Student: The target is the cytochrome b6-f complex iron-sulfur subunit from Erysipelotrichales, possibly one domain of it: MIKNRILATKELKLNCNQGKVIRYQGRLVAIYKDSQKRYFYFSPYCPHLKCVIEFNEKDQTWNCPCHGSIFDCYGHLVSGPSTKPLKRY

The starting binder is a nanobody: QVQLQESGGGLVQAGGSLRLSCTTSGRTSLILDVSWFRQAPGEEREFVGAIIPIINDTDYADSVKGRFTISRDNAKNTFYLQMNSLKTEDTAVYYCAARVLRRRPSPGDLRYWGQGTQVTVSS

How does it sit on the target?

Tutor: Every effect here is judged from a modelled interface, so structures and outcomes alike are computed, not measured. Numbering runs sequentially along each chain, without an antibody scheme.

In the binder's CDR1 loop, Leu32 lies among target Tyr24, Tyr41 and Tyr89, and Asp33 hydrogen-bonds to Tyr41. In CDR2, Ile52, Ile54 and Ile55 cover a largely hydrophobic surface, while Asp57 pairs with target Lys33 and Tyr39. CDR3 reaches target Tyr39 and Tyr41 through Arg99, Arg27 through Leu101, and the Arg88 backbone through Ser106.

Student: How does p.Leu101Lys/p.Asp109Ser compare with the start? Leu101 rests against target Arg27, Val29 and Tyr89, and Asp109 grazes Arg88.

Tutor: It probably underperforms, so the starting design stays. Lys101 keeps target Tyr89 but loses Val29 and brings a positive charge near Arg27, whose hydrogen bond to the binder's Arg102 backbone disappears. Ser109 makes no lasting contact. Repulsion is a plausible cause, though the edits are not separated.

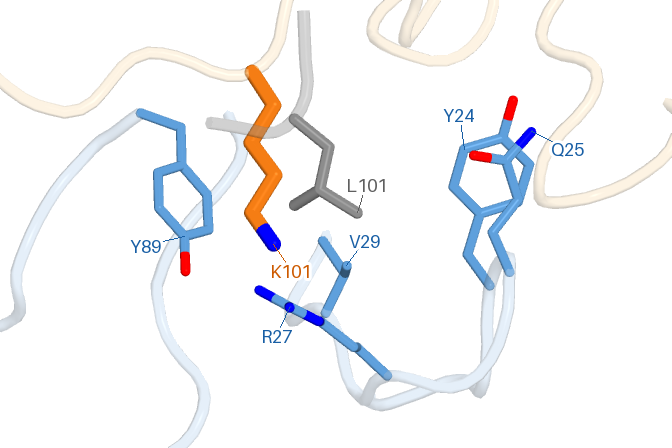
Binder edit p.Leu101Lys, with the old side chain gray, the new one orange and target residues including Arg27, Val29 and Tyr89 blue. Here and below, any dashes link polar atoms that lie close in one sampled model; only those that persist from model to model count as bonds in the text.

Student: Does p.Ser29Gln/p.Ile54Leu favour or disfavour binding? The Ser29 backbone hydrogen-bonds to target Gln25, and Ile54 touches target Ile22, Tyr24 and Val29.

Tutor: It is predicted to do neither, and is not kept. Gln29 retains the backbone bond, which needs no particular side chain. Leu54 loses target Val29 but still covers Ile22 and Tyr24, which may be enough.

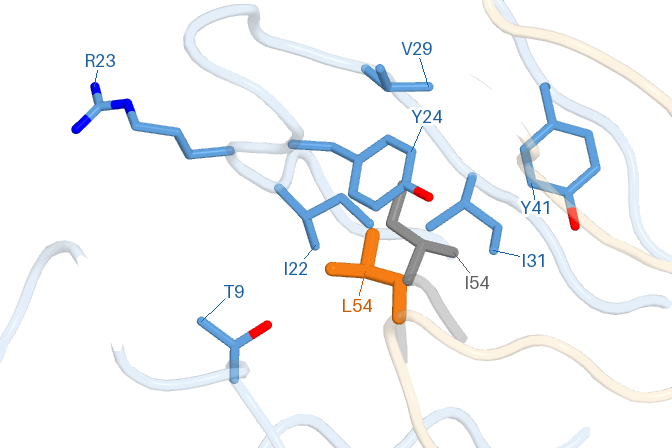
Edit p.Ile54Leu with target Ile22, Tyr24 and Val29.

Student: Is p.Asp33Met worth it? Asp33 leans on target Tyr41 and hydrogen-bonds to it.

Tutor: Probably not; binding is predicted to fall sharply. The mutant cannot be placed reliably on the target, so its contacts are unknown. Methionine presumably cannot replace the carboxylate as a partner for the tyrosine hydroxyl.

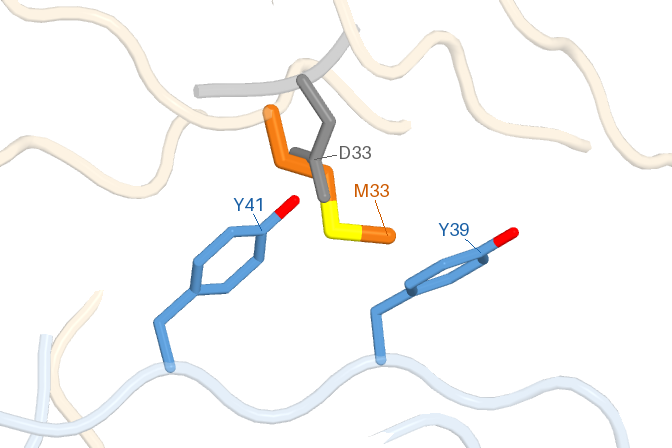
Edit p.Asp33Met with target Tyr39 and Tyr41.

Student: Would p.Leu32Phe/p.Ser106Tyr give a stronger or weaker binder? Leu32 sits in the target's tyrosine cluster, and Ser106 bonds backbone to backbone with target Arg88.

Tutor: Weaker, by prediction. Phe32 keeps the tyrosines and reaches target Val29, which binder Leu101 loses. Tyr106 only brushes target Arg88, although the binder's Ser29 backbone gains a bond to target Tyr24. Crowding by the phenyl ring or the lost backbone bond could be responsible.

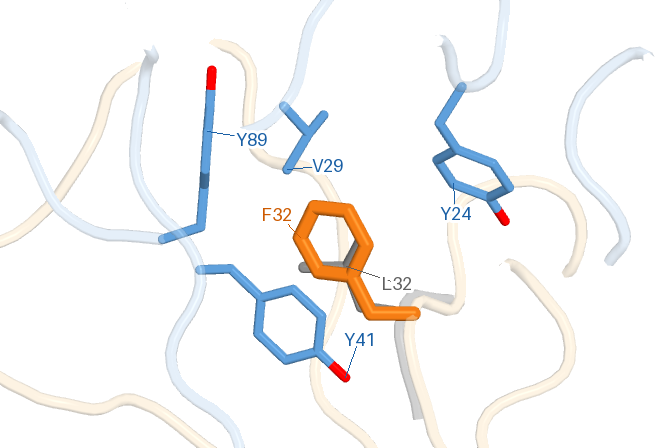
Edit p.Leu32Phe with target Tyr24, Val29, Tyr41 and Tyr89.

Student: Does p.Ile54Leu/p.Arg99Tyr hold on more tightly? Ile54 covers target Ile22, Tyr24 and Val29, while Arg99 bonds to the target's Tyr39 backbone and lies against Tyr41, near the like-charged Arg88.

Tutor: Seemingly not; its predicted grip loosens greatly, and no dependable binding arrangement emerges. Since Leu54 is tolerated alongside Gln29, suspicion falls on losing the arginine and its hydrogen bond, though that edit is not tested alone.

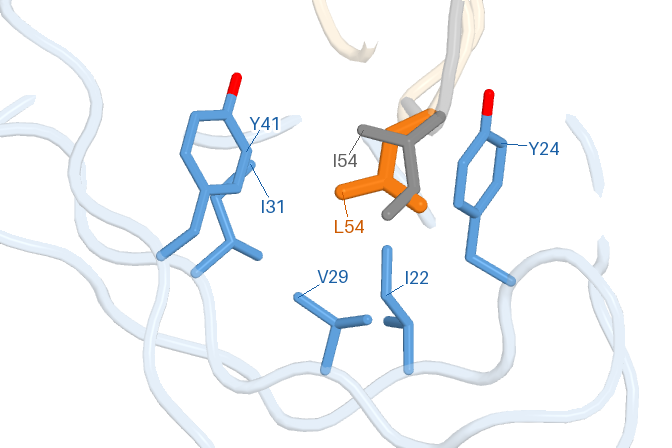
Edit p.Ile54Leu with target Ile22, Tyr24, Val29 and Tyr41.

Student: How does p.Leu32Phe/p.Ser106Asn compare? Again the old residues meet the target's tyrosine cluster and Arg88 backbone.

Tutor: It probably underperforms the start, still the best design so far. Asn106 preserves the backbone bond, yet Phe32 again gains target Val29 as binder Leu101 loses it. That hints at the larger ring disturbing its neighbour.

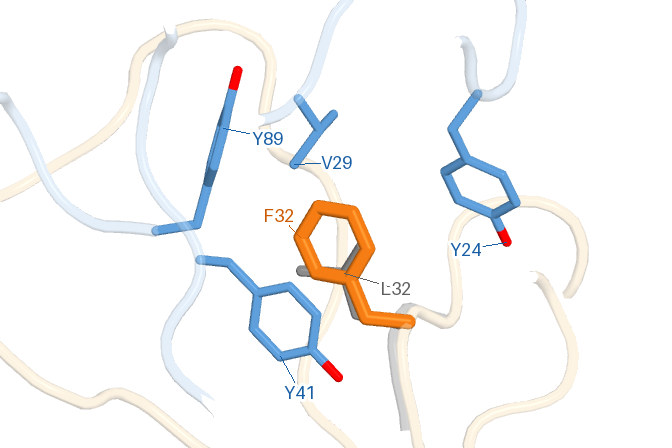
Edit p.Leu32Phe amid target Tyr24, Val29, Tyr41 and Tyr89.

Student: Does p.Arg103Asp/p.Gly108Glu favour or disfavour binding? Arg103 scarcely reaches target Arg27, and Gly108 skims target Arg88 and Tyr89.

Tutor: It favours binding in the prediction, and both edits are carried forward. Asp103 forms a salt bridge with target Arg27, while Glu108 finds no consistent partner. Turning a like-charged pair into an attractive one is the likeliest reason, but a contribution from Glu108 cannot be excluded.

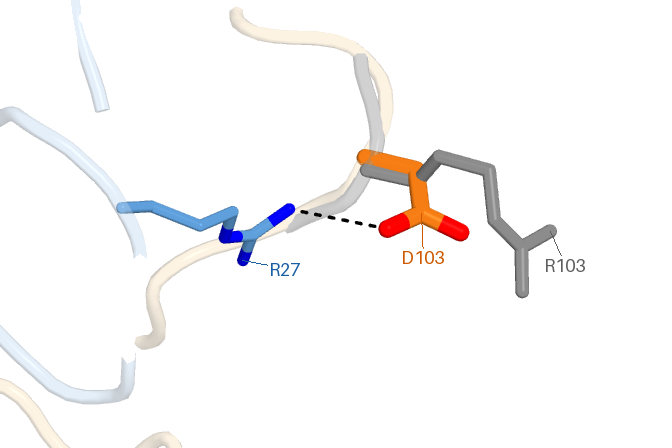
Edit p.Arg103Asp with target Arg27.

Student: Is adding p.Val100Met/p.Leu101Trp worth it? Val100 grazes target Tyr89. Leu101 touches target Arg27, Val29 and Tyr89, and its backbone now bonds to Arg27.

Tutor: Probably not; a large drop in binding is predicted. Met100 remains peripheral, and Trp101 touches the same residues but loses the backbone bond. Binder Ile31 and Leu32 lose target Tyr24, and binder Asp59 loses target Lys37. The bulky indole may push CDR1 aside, though methionine could share the blame.

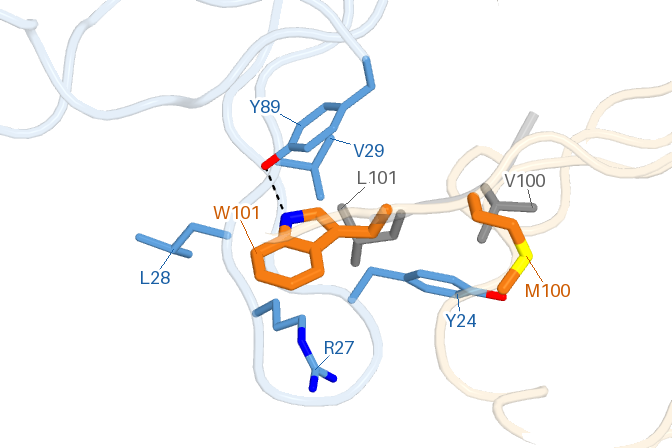
Edits p.Val100Met/p.Leu101Trp with target Tyr24, Arg27, Val29 and Tyr89.

Student: Would p.Asp33Tyr be stronger or weaker? It replaces the hydrogen-bond partner of target Tyr41.

Tutor: Much weaker, as modelled, with no trustworthy placement on the target. Tyrosine can hydrogen-bond, yet fares like methionine, suggesting that this position needs aspartate's small size, its charge or both.

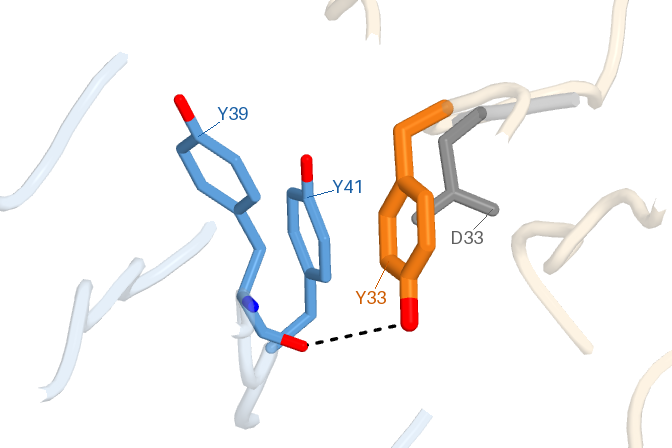
Edit p.Asp33Tyr with target Tyr39 and Tyr41.

Student: Does the p.Asp109Glu mutant hold on more tightly? Asp109 only just reaches target Arg88 and Tyr89.

Tutor: Seemingly yes, by a large predicted margin, making it the best design so far. Glu109 lies against target Arg88 and forms a salt bridge with it, although binder Ile55 loses target Leu14. The extra methylene apparently brings the same charge within pairing distance.

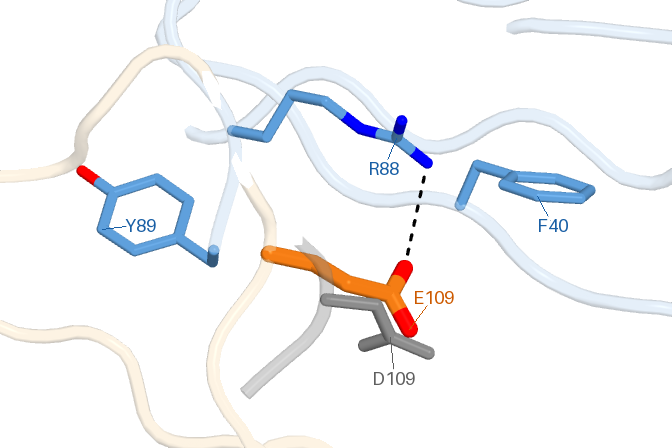
Edit p.Asp109Glu with target Phe40, Arg88 and Tyr89.

Student: How does p.Pro107Tyr compare with that design? Pro107 has only glancing contact with target Arg88.

Tutor: It probably matches it, and is not kept. Tyr107 settles against target Pro85 and Lys87. The contacts do not explain why this brings no gain.

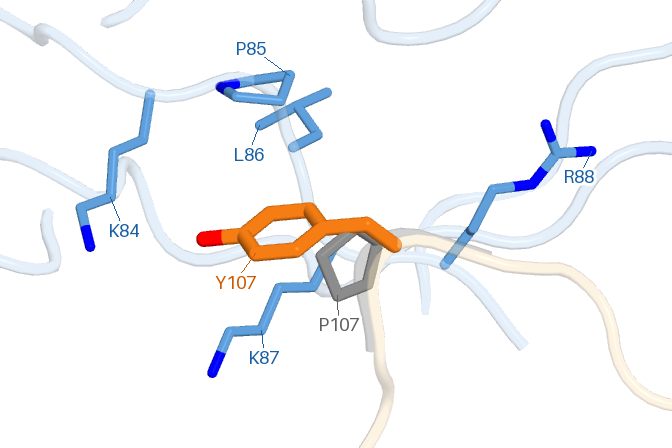
Edit p.Pro107Tyr with target Pro85, Lys87 and Arg88.

Student: Does p.Ile54Gln favour or disfavour binding? Ile54 currently covers target Ile22 and Tyr24.

Tutor: It is predicted to disfavour binding strongly. Gln54 keeps target Tyr24 and bonds to the Arg23 backbone, but leaves Ile22. Binder Asp59 gains salt bridges to target Lys33 and Lys37, while binder Leu30, Ile55 and Leu101 lose interactions. With leucine tolerated here, the patch seems to need a hydrophobic side chain, for which new polar bonds do not compensate.

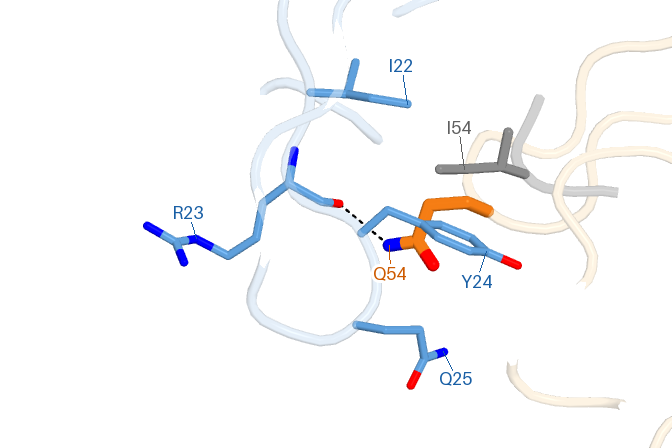
Edit p.Ile54Gln with target Ile22, Arg23 and Tyr24.

Student: Is p.Ile55Leu worth it? Ile55 rests on target Leu12 and Tyr39.

Tutor: Not for binding; no change is expected, so isoleucine stays. Leu55 keeps those contacts and adds target Leu14. The isomers presumably fill the space about equally well.

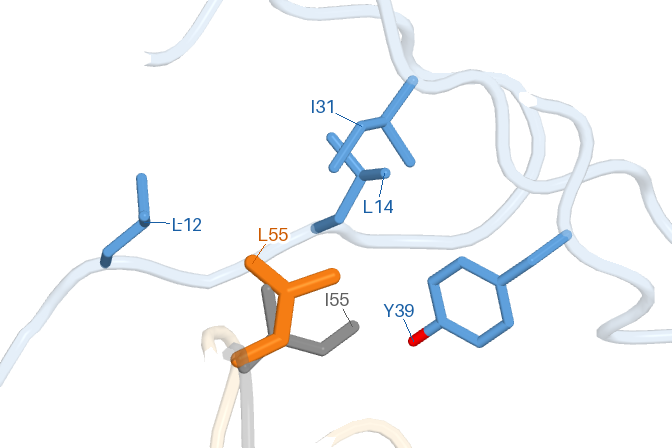
Edit p.Ile55Leu with target Leu12, Leu14 and Tyr39.

Student: Would p.Leu32Phe/p.Ser106Trp be stronger or weaker? Leu32 still occupies the target's tyrosine cluster, and Ser106 bonds to its Arg88 backbone.

Tutor: Far weaker, by prediction. Trp106 keeps that bond, and binder Ile55 regains target Leu14. Phe32 adds target Val29, while binder Leu101 loses both Val29 and its bond to Arg27. Every Phe32 mutant shows this exchange at Val29, suggesting crowding, though each also changes position 106.

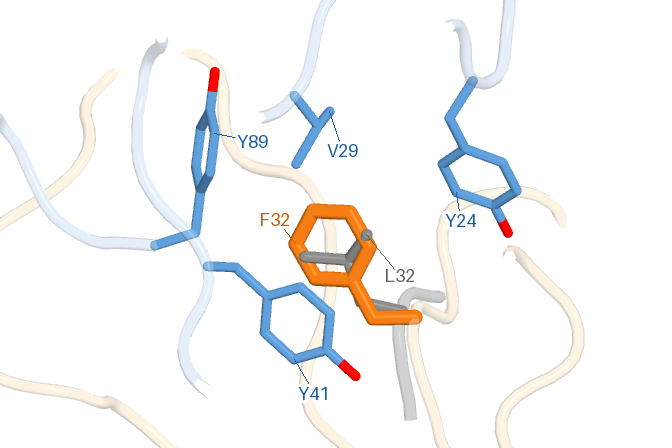
Edit p.Leu32Phe beside target Tyr24, Val29, Tyr41 and Tyr89.

Student: Does p.Ile55Thr/p.Leu110Ile hold on more tightly? Ile55 touches target Leu12 and Tyr39, and Leu110 brushes target Tyr89.

Tutor: Seemingly yes; predicted binding improves, and both edits are kept. Thr55 retains its neighbours and adds a hydrogen bond to target Tyr39, while Ile110 stays marginal. Binder Ile54 trades target Ile22 for a backbone bond with Leu12, Pro105 gains target Ser43, and Asp59 loses target Lys37. Threonine's methyl and hydroxyl may suit this partly polar spot, though neither edit is isolated.

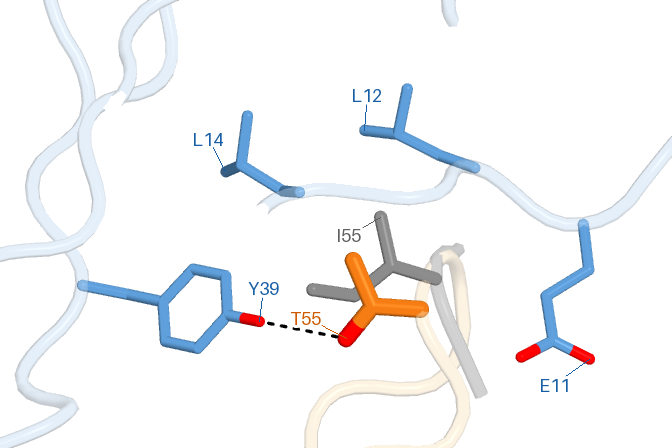
Edit p.Ile55Thr with target Glu11, Leu12, Leu14 and Tyr39.

Student: How does p.Leu32Asp/p.Asp103Glu compare with the best design so far? Leu32 contacts target Tyr24, Tyr41 and Tyr89, and Asp103 pairs with target Arg27.

Tutor: It probably underperforms by a wide margin, and its position on the target is too uncertain to read contacts. Burying a charge among aromatic rings is the likelier cost, but the longer acid at 103 may also matter.

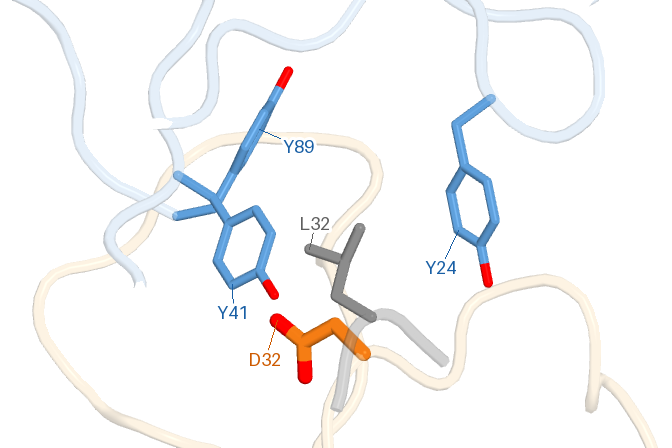
Edit p.Leu32Asp with target Tyr24, Tyr41 and Tyr89.

Student: Which design is best overall?

Tutor: The one carrying p.Ile55Thr/p.Arg103Asp/p.Gly108Glu/p.Asp109Glu/p.Leu110Ile, which has a confidently modelled interface and is predicted to bind far better than the start: QVQLQESGGGLVQAGGSLRLSCTTSGRTSLILDVSWFRQAPGEEREFVGAIIPITNDTDYADSVKGRFTISRDNAKNTFYLQMNSLKTEDTAVYYCAARVLRDRPSPEEIRYWGQGTQVTVSS

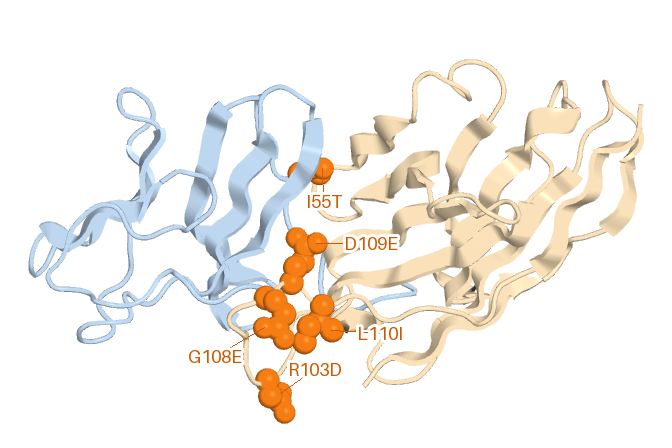
The final complex, with the target pale blue, the binder pale orange and side chains that differ from the start as orange spheres.

Student: What does this target want from a binder?

Tutor: The predictions favour CDR3 acids that reach the target's arginines: most clearly Glu109 for Arg88, and probably Asp103 for Arg27. They favour medium-sized aliphatic side chains at binder positions 32, 54 and 101, around target Tyr24 and its hydrophobic neighbours. They also favour keeping Asp33 and probably Arg99 against target Tyr41, with Thr55 plausibly helping at Tyr39. Binder Asp57 pairs with target Lys33 in the final model too, but is never varied.

They argue against methionine or tyrosine at 33 and glutamine at 54 and, on the evidence of paired edits, against large rings or charges at 32 and 101. Extra contact alone, as at 107, brings no expected gain; what seems to count is matching each site in charge, reach and size.